# Fitting a nanobody to a streptococcal enzyme

A leucine lies exposed on a helix of 8-oxo-dGTP diphosphatase from Streptococcus, with charged residues and a loop nearby. This patch is the target site, and the binder is a 124-residue nanobody.

Target sequence: MSKNHFKLYAAVFPIIQDQNGNILLHRRQNTGYMDGFWDLAGTGHIDPNETATEALIRECQEELGIEIQAEALELIHTVHRTGQEDDFPYIYLYFKVSDFNGKPQIMEEKKNAELVWFAPDHLPDLMIEDRKIAILKALAGTIYQEWRT

Starting nanobody: DVQLVESGGGLVQPGGSLRLSCAYSGSTFKVYMVDWYRQAPGKERELVAGIFFSDRDRADSTNYADSVKGRFTISRDSAKNTVYLQMNSLKPEDTAVYYCNALAAYGTRAREYWGQGTQVTVSS

Co-folded model of the target and the binder:
Amino acid sequence: MSKNHFKLYAAVFPIIQDQNGNILLHRRQNTGYMDGFWDLAGTGHIDPNETATEALIRECQEELGIEIQAEALELIHTVHRTGQEDDFPYIYLYFKVSDFNGKPQIMEEKKNAELVWFAPDHLPDLMIEDRKIAILKALAGTIYQEWRT
Amino acid sequence: DVQLVESGGGLVQPGGSLRLSCAYSGSTFKVYMVDWYRQAPGKERELVAGIFFSDRDRADSTNYADSVKGRFTISRDSAKNTVYLQMNSLKPEDTAVYYCNALAAYGTRAREYWGQGTQVTVSS
């Protein structure tokens, strides 16, 4: 039986912390979107035939050159973002990354200006706002929120 | 720890105005955001307005529930560590306990804090 259910996009967001609990961010450049702002690195959409953890591992390898085992990932926060009729809704999946191999580095230098660790109480002012809110909510133990645009 | 103290609630006639205050204090926490929620008897707590703090010359980012847009204004005075909710053109439907909520961090930890609430009653 065919079902006509609501559909949405999904994207993954790695909260990569060092042993001191600082969070890895990158500064965007030459992307055409929020250039000059800090954002989580290793983010992206889930591709066809991919699980969320596979997508996260792929994005972190592509953008940061690090290798993550699926067992090092913990889903800690989810955002259901819904909009108006002609705006695509999303599920945003935020994973804590507890371990990885390699040294994070900028693999796409034309689109990423800097890669820096920040303490949660000193997050940069020029950071994508909904990302900053989601990180802080996740660290505060909130597992789910809804955004209506 | 951050302490939140709401004030400014009370009884007001329809069409009237009130200003709620949420004073936040704590020696080491960075407060990033303050929201106002409300809860009427028998209803779920709902977001009313929020303000996300900017550190520089940029204006703070604000948002509002559709039911209060154009009537309520959220603002802050960073020198006093206080967020205000100016409520104009009040309606009986605005009757609720109003709570402030702060999202803050200290070192590598983050927390949400809630005030104890202040009653707003709009009597017909």

All structures and outcomes here are computational predictions about the interface, not measurements. Each mutant is compared with the parent, the best design so far. Numbering is sequential along each chain, not an antibody scheme. Residues named from 30 to 112 are the binder's, and all others are the target's.

## Mutant 1

Suppose someone swaps in Y32->W, R58->N and A110->V. Would that be an upgrade for binding?

Prediction: Yes, an upgrade, and this mutant becomes the parent.

In CDR1, W32 keeps the tyrosine's packing around target L123 and L136, though its hydrogen bonding narrows to the P120 backbone. In CDR3, V110 adds contact with P120, while N58 in CDR2 lets go of D125 and L126. Binder D35 gains a salt bridge to K137. Fuller nonpolar packing and that new charge pair may outweigh the losses.

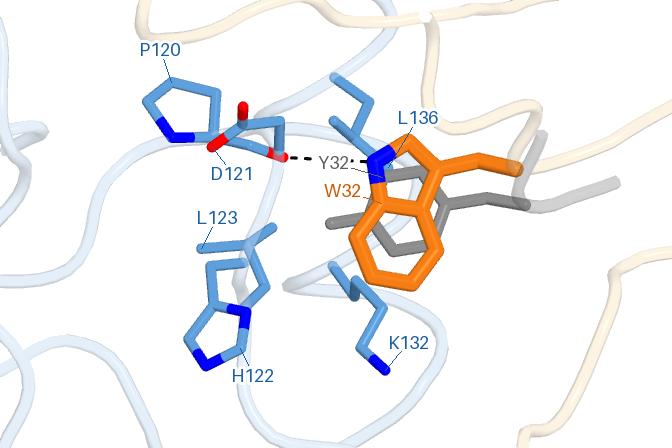
Y32->W beside target P120, L123 and L136, with the old side chain gray, the new one orange and target residues blue. These views use one predicted model apiece and draw its polar contacts as dashes; the text follows the consensus of the predictions, so the two can differ.

## Mutant 2

Is the combination of G107->Q, V110->T and E112->M an upgrade?

Prediction: No, a downgrade. The parent stays.

All three lie in CDR3. Q107 preserves the backbone hydrogen bonding to target D121, but the more polar T110 loses P120. M112 gives up the salt bridge to K137 and the hydrogen bond to T142. Either position could explain the decline.

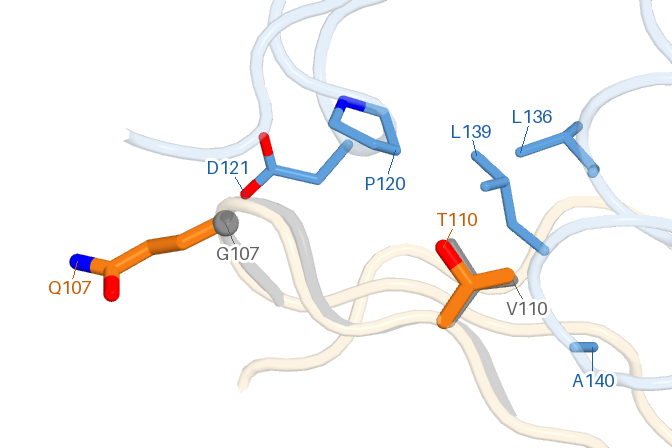
V110->T and G107->Q with target P120, D121, L136, L139 and A140.

## Mutant 3

Relative to the parent, is the mutant with K30->R, F52->W and R56->H a tighter or a looser binder?

Prediction: Looser, so it is set aside.

R30 in CDR1 gains a hydrogen bond to the target's D121 backbone. In CDR2, however, the bulkier W52 loses E129 and K132, and H56 lacks the arginine's salt bridge to D125. Binder S54 and D55 also release D125, suggesting that the loop fits less well.

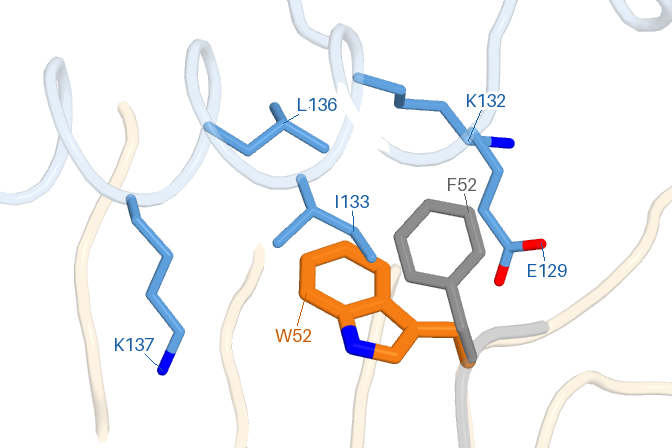
F52->W with target E129, K132, I133 and L136.

## Mutant 4

Would you estimate that F52->L, L103->G and Y106->M together improve, impair or maintain binding?

Prediction: They likely impair it greatly. The parent stays.

The mutant cannot be placed reliably on the target, so its contacts are unknown. In the parent, F52 and CDR3's L103 both rest against target L136, while Y106 only grazes D121. Glycine removes the side chain at 103 and may leave a hollow, although no mutation is tested alone.

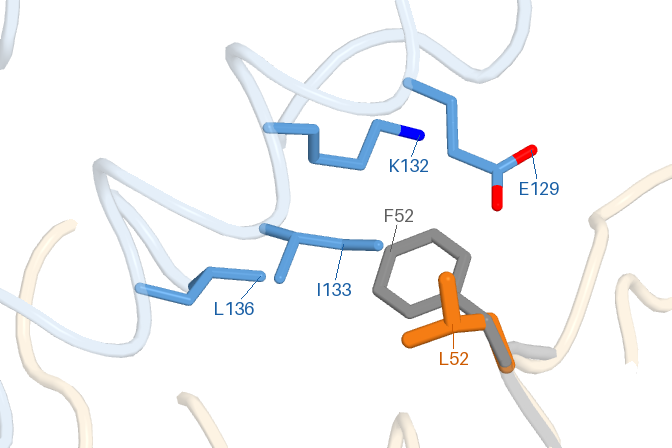
F52->L, laid onto the parent's pose, near target E129, K132, I133 and L136.

## Mutant 5

Are M33->I, S54->R and E112->Q expected to increase affinity for the target?

Prediction: Yes, an increase is expected. All three carry forward.

I33 in CDR1 settles against target K137, which methionine scarcely reaches. R54 in CDR2 exchanges serine's hydrogen bond to D125 for a salt bridge to E129, plausibly thanks to its length and positive charge. Q112 loses the salt bridge to K137 but keeps the T142 hydrogen bond and contacts A140. Binder D35 still pairs with K137, which may make that loss affordable.

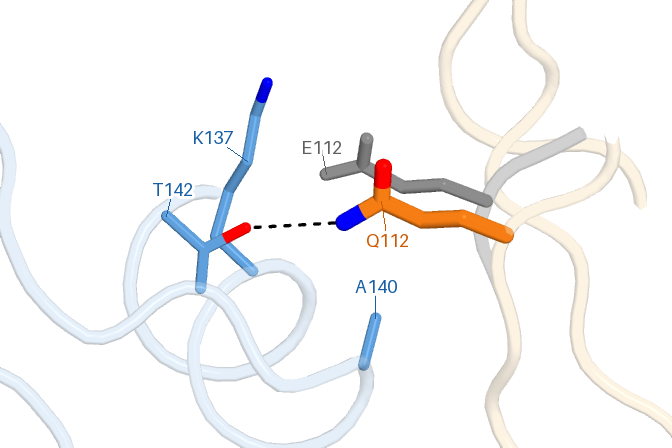
E112->Q with target K137, A140 and T142.

## Mutant 6

Does combining W32->M, I33->Y and G107->Y improve binding, or is it a liability?

Prediction: It is a serious liability, and none of it is kept.

M32 loses tryptophan's hydrogen bond to the target's P120 backbone and its contacts with L123 and K132. Y33 meets I133 instead of K137, while Y107 retains the backbone bonding to D121. Removing the broad ring at 32 is a plausible cause, though extra bulk at 33 may contribute.

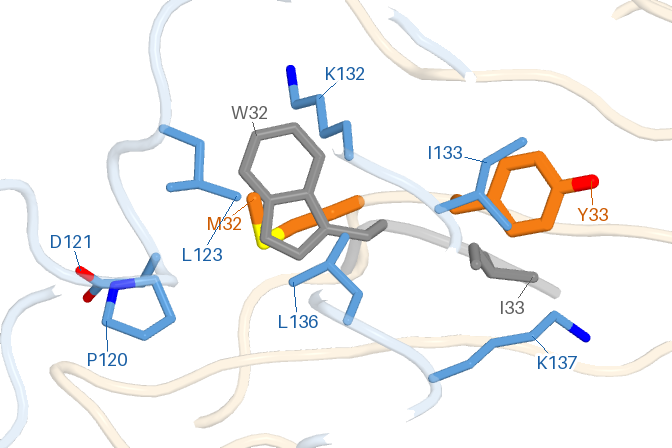
W32->M and I33->Y with target P120, L123, K132, I133 and K137.

## Mutant 7

Suppose the parent receives K30->I, R54->K and G107->S. Would that be an upgrade for binding?

Prediction: No, a downgrade. The parent stands.

I30 still touches target D121, K54 still pairs with E129, and the backbone of S107 still bonds to D121. These unchanged contacts do not explain the result.

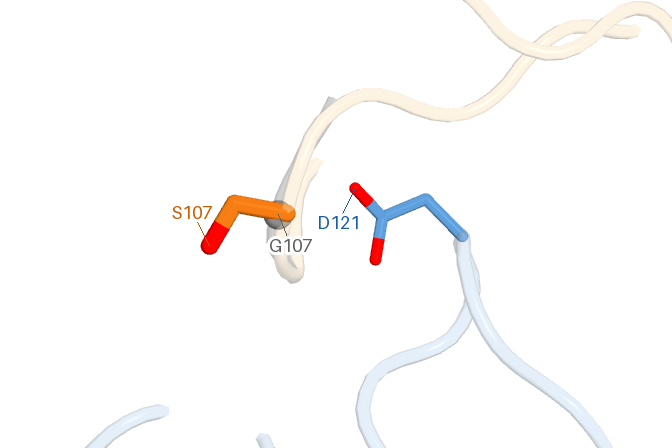
G107->S beside target D121.

## Mutant 8

Are R56->S, L103->Q and G107->E an upgrade?

Prediction: No, a large downgrade, and they are dropped.

No dependable bound arrangement emerges, so only the parent offers clues. Serine cannot reproduce R56's salt bridge to target D125. Glutamine brings a polar group to where L103 meets L136 and A140, and E107 puts negative charge near D121. Any of these could hurt.

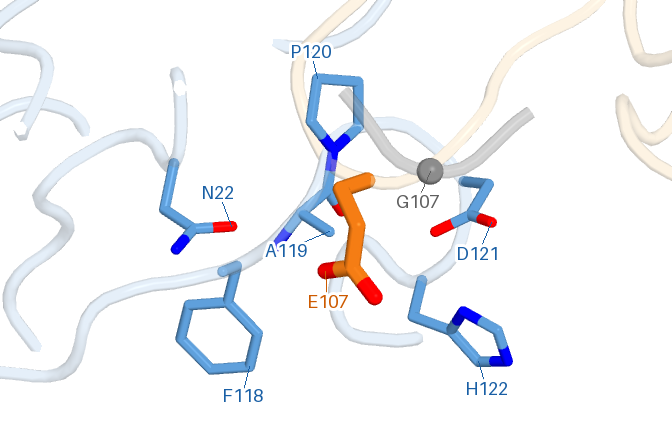
G107->E, laid onto the parent's pose, near target P120, D121 and H122.

## Mutant 9

With F52->E and Q112->R, is the nanobody a tighter or a looser binder than its parent?

Prediction: Much looser. The parent is retained.

E52 abandons phenylalanine's contacts with target E129 and K132 and forms a salt bridge to K137. Meanwhile, binder D35 loses its own bridge to K137, and framework S61 loses its hydrogen bond to E129. R112 holds T142 but leaves A140. The new charge pair seems to displace an existing one while sacrificing nonpolar packing.

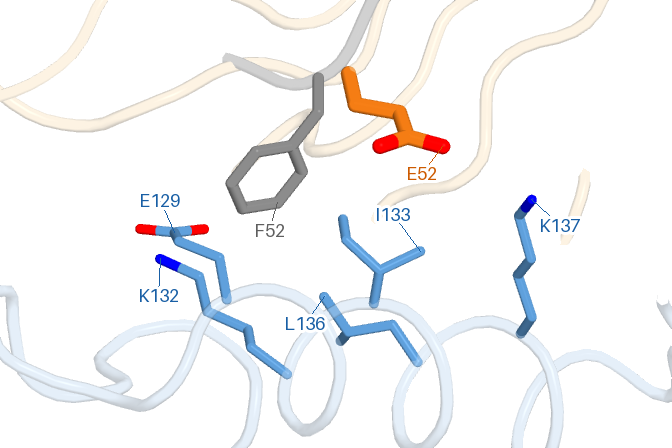
F52->E with target E129, K132, I133 and K137.

## Mutant 10

Do R54->K and R111->P seem likely to improve, impair or maintain binding?

Prediction: They likely impair it severely, and neither is kept.

K54 preserves the salt bridge to target E129. In CDR3, R111 only brushes A140, and P111 has no lasting contact. Elsewhere, binder L103 loses L136 as V110 gains it. Proline restricts the backbone and may reshape CDR3, but a cost from the lysine cannot be excluded.

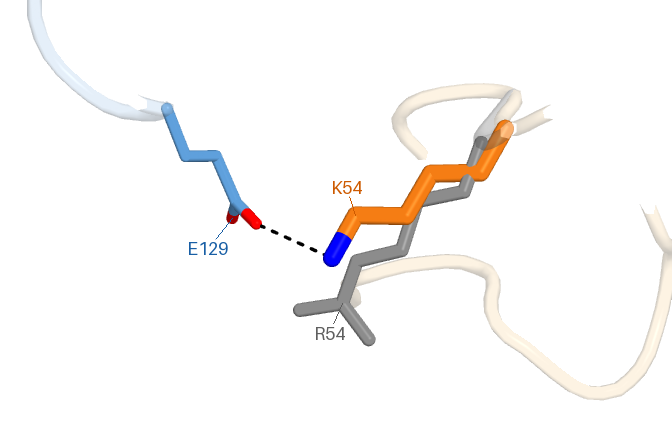
R54->K beside target E129.

## Mutant 11

Should D35->T, R54->K and Y106->K be expected to raise affinity?

Prediction: No, a large decrease is expected. The parent stays.

The mutant's position on the target is uncertain. Neutral threonine cannot supply the salt bridge from CDR1's D35 to target K137, which seems a greater loss than Y106's faint contact with D121. Yet R54->K also appears in mutants 7 and 10, so it remains a suspect.

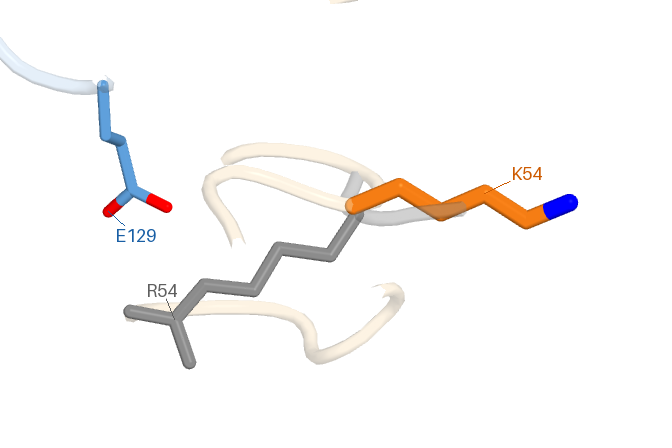
R54->K, laid onto the parent's pose, near target E129.

## Mutant 12

Do K30->N, D35->H and L103->I improve binding, or are they a liability?

Prediction: They are a major liability and are discarded.

Again, the modelled complex is too uncertain to read. In the parent, K30 touches target D121, D35 pairs with K137, and L103 lies along the helix. Losing the acid at 35 echoes mutant 11, though the other mutations may add to the damage.

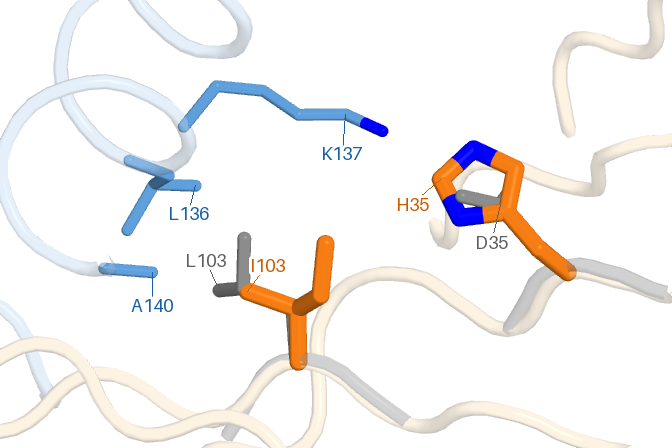
L103->I and D35->H, laid onto the parent's pose, near target L136, K137 and A140.

## Mutant 13

Suppose D35->N, T108->V and R111->Y go in together. Would binding get an upgrade?

Prediction: No, a steep downgrade. The parent remains.

There is no trustworthy placement to inspect. Asparagine resembles aspartate in shape but lacks the charge that attracts target K137. In CDR3, valine removes the hydroxyl of T108, which hydrogen-bonds to the target's N20 backbone in the parent, while R111 has little contact to lose. Mutants 11 to 13 all point toward the charge at 35 without isolating it.

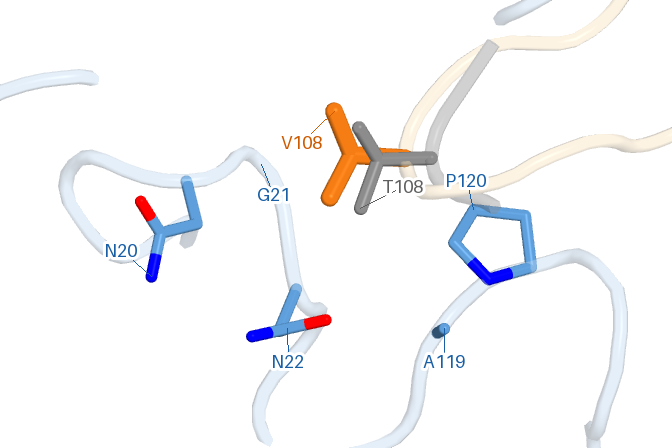
T108->V, laid onto the parent's pose, near target N20, G21, N22 and P120.

## Mutant 14

Is F52->L together with L103->V an upgrade?

Prediction: Yes, an upgrade, giving a new parent.

L52 covers target E129, K132 and I133, as phenylalanine does. V103 keeps L136 and A140 but leaves K137. Nearby, binder W32 gains D121 and H122, and I33 gains I133, so the smaller side chains may let CDR1 settle closer. Mutant 4 also carries F52->L, suggesting that its poor showing reflects the accompanying mutations or its different parent.

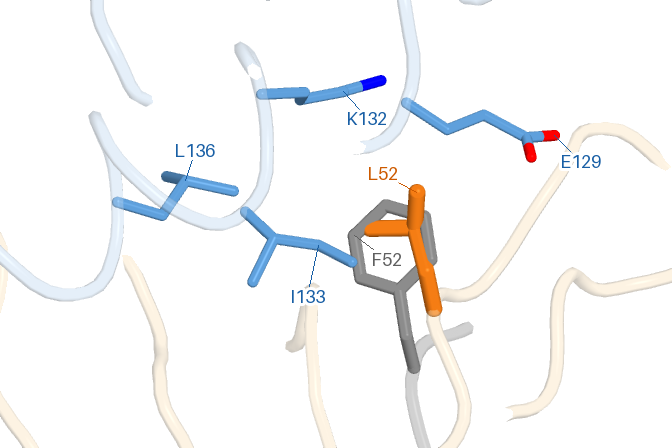
F52->L with target E129, K132, I133 and L136.

## Mutant 15

Compared with the parent, does the mutant with Y106->I and G107->F bind more tightly or more loosely?

Prediction: Neither; expected affinity is about the same, and the parent stays.

I106 skims target D121 just as tyrosine does, and F107 keeps glycine's backbone hydrogen bonding to it. This stretch of CDR3 appears to engage mainly through its backbone.

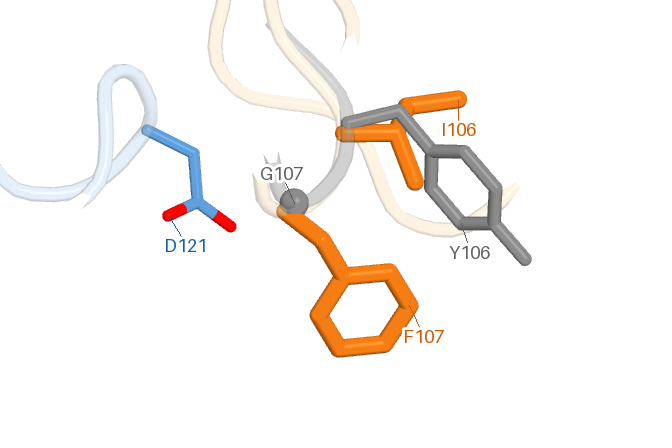
G107->F and Y106->I beside target D121.

## What this target wants

The best design is mutant 14, predicted to bind far better than the start. It carries Y32->W, M33->I, F52->L, S54->R, R58->N, L103->V, A110->V and E112->Q.

Final nanobody: DVQLVESGGGLVQPGGSLRLSCAYSGSTFKVWIVDWYRQAPGKERELVAGILFRDRDNADSTNYADSVKGRFTISRDSAKNTVYLQMNSLKPEDTAVYYCNAVAAYGTRVRQYWGQGTQVTVSS

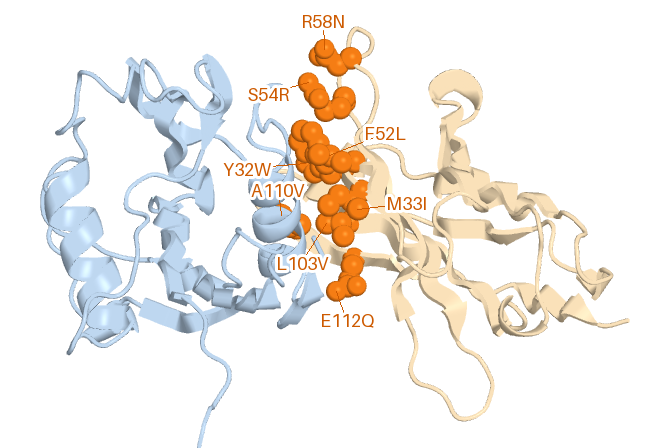
The final complex, with the target pale blue, the binder pale orange and side chains that differ from the start as orange spheres.

The predictions favor a nonpolar core over target I133, L136 and A140: tryptophan at binder position 32, isoleucine at 33, leucine at 52, and valines at 103 and 110. Around it they favor complementary polar groups, with D35 facing target K137 and R54 facing D125 and E129. T108 hydrogen-bonds to the target's N20 backbone, Q112 to T142, and the backbone at 107 to D121.

Because mutations arrive in groups, each individual preference is an inference. With that caution, the predictions argue against removing the acid at 35 or the ring at 32, and against tryptophan or glutamate at 52, lysine at 54, glycine or glutamine at 103, and proline at 111.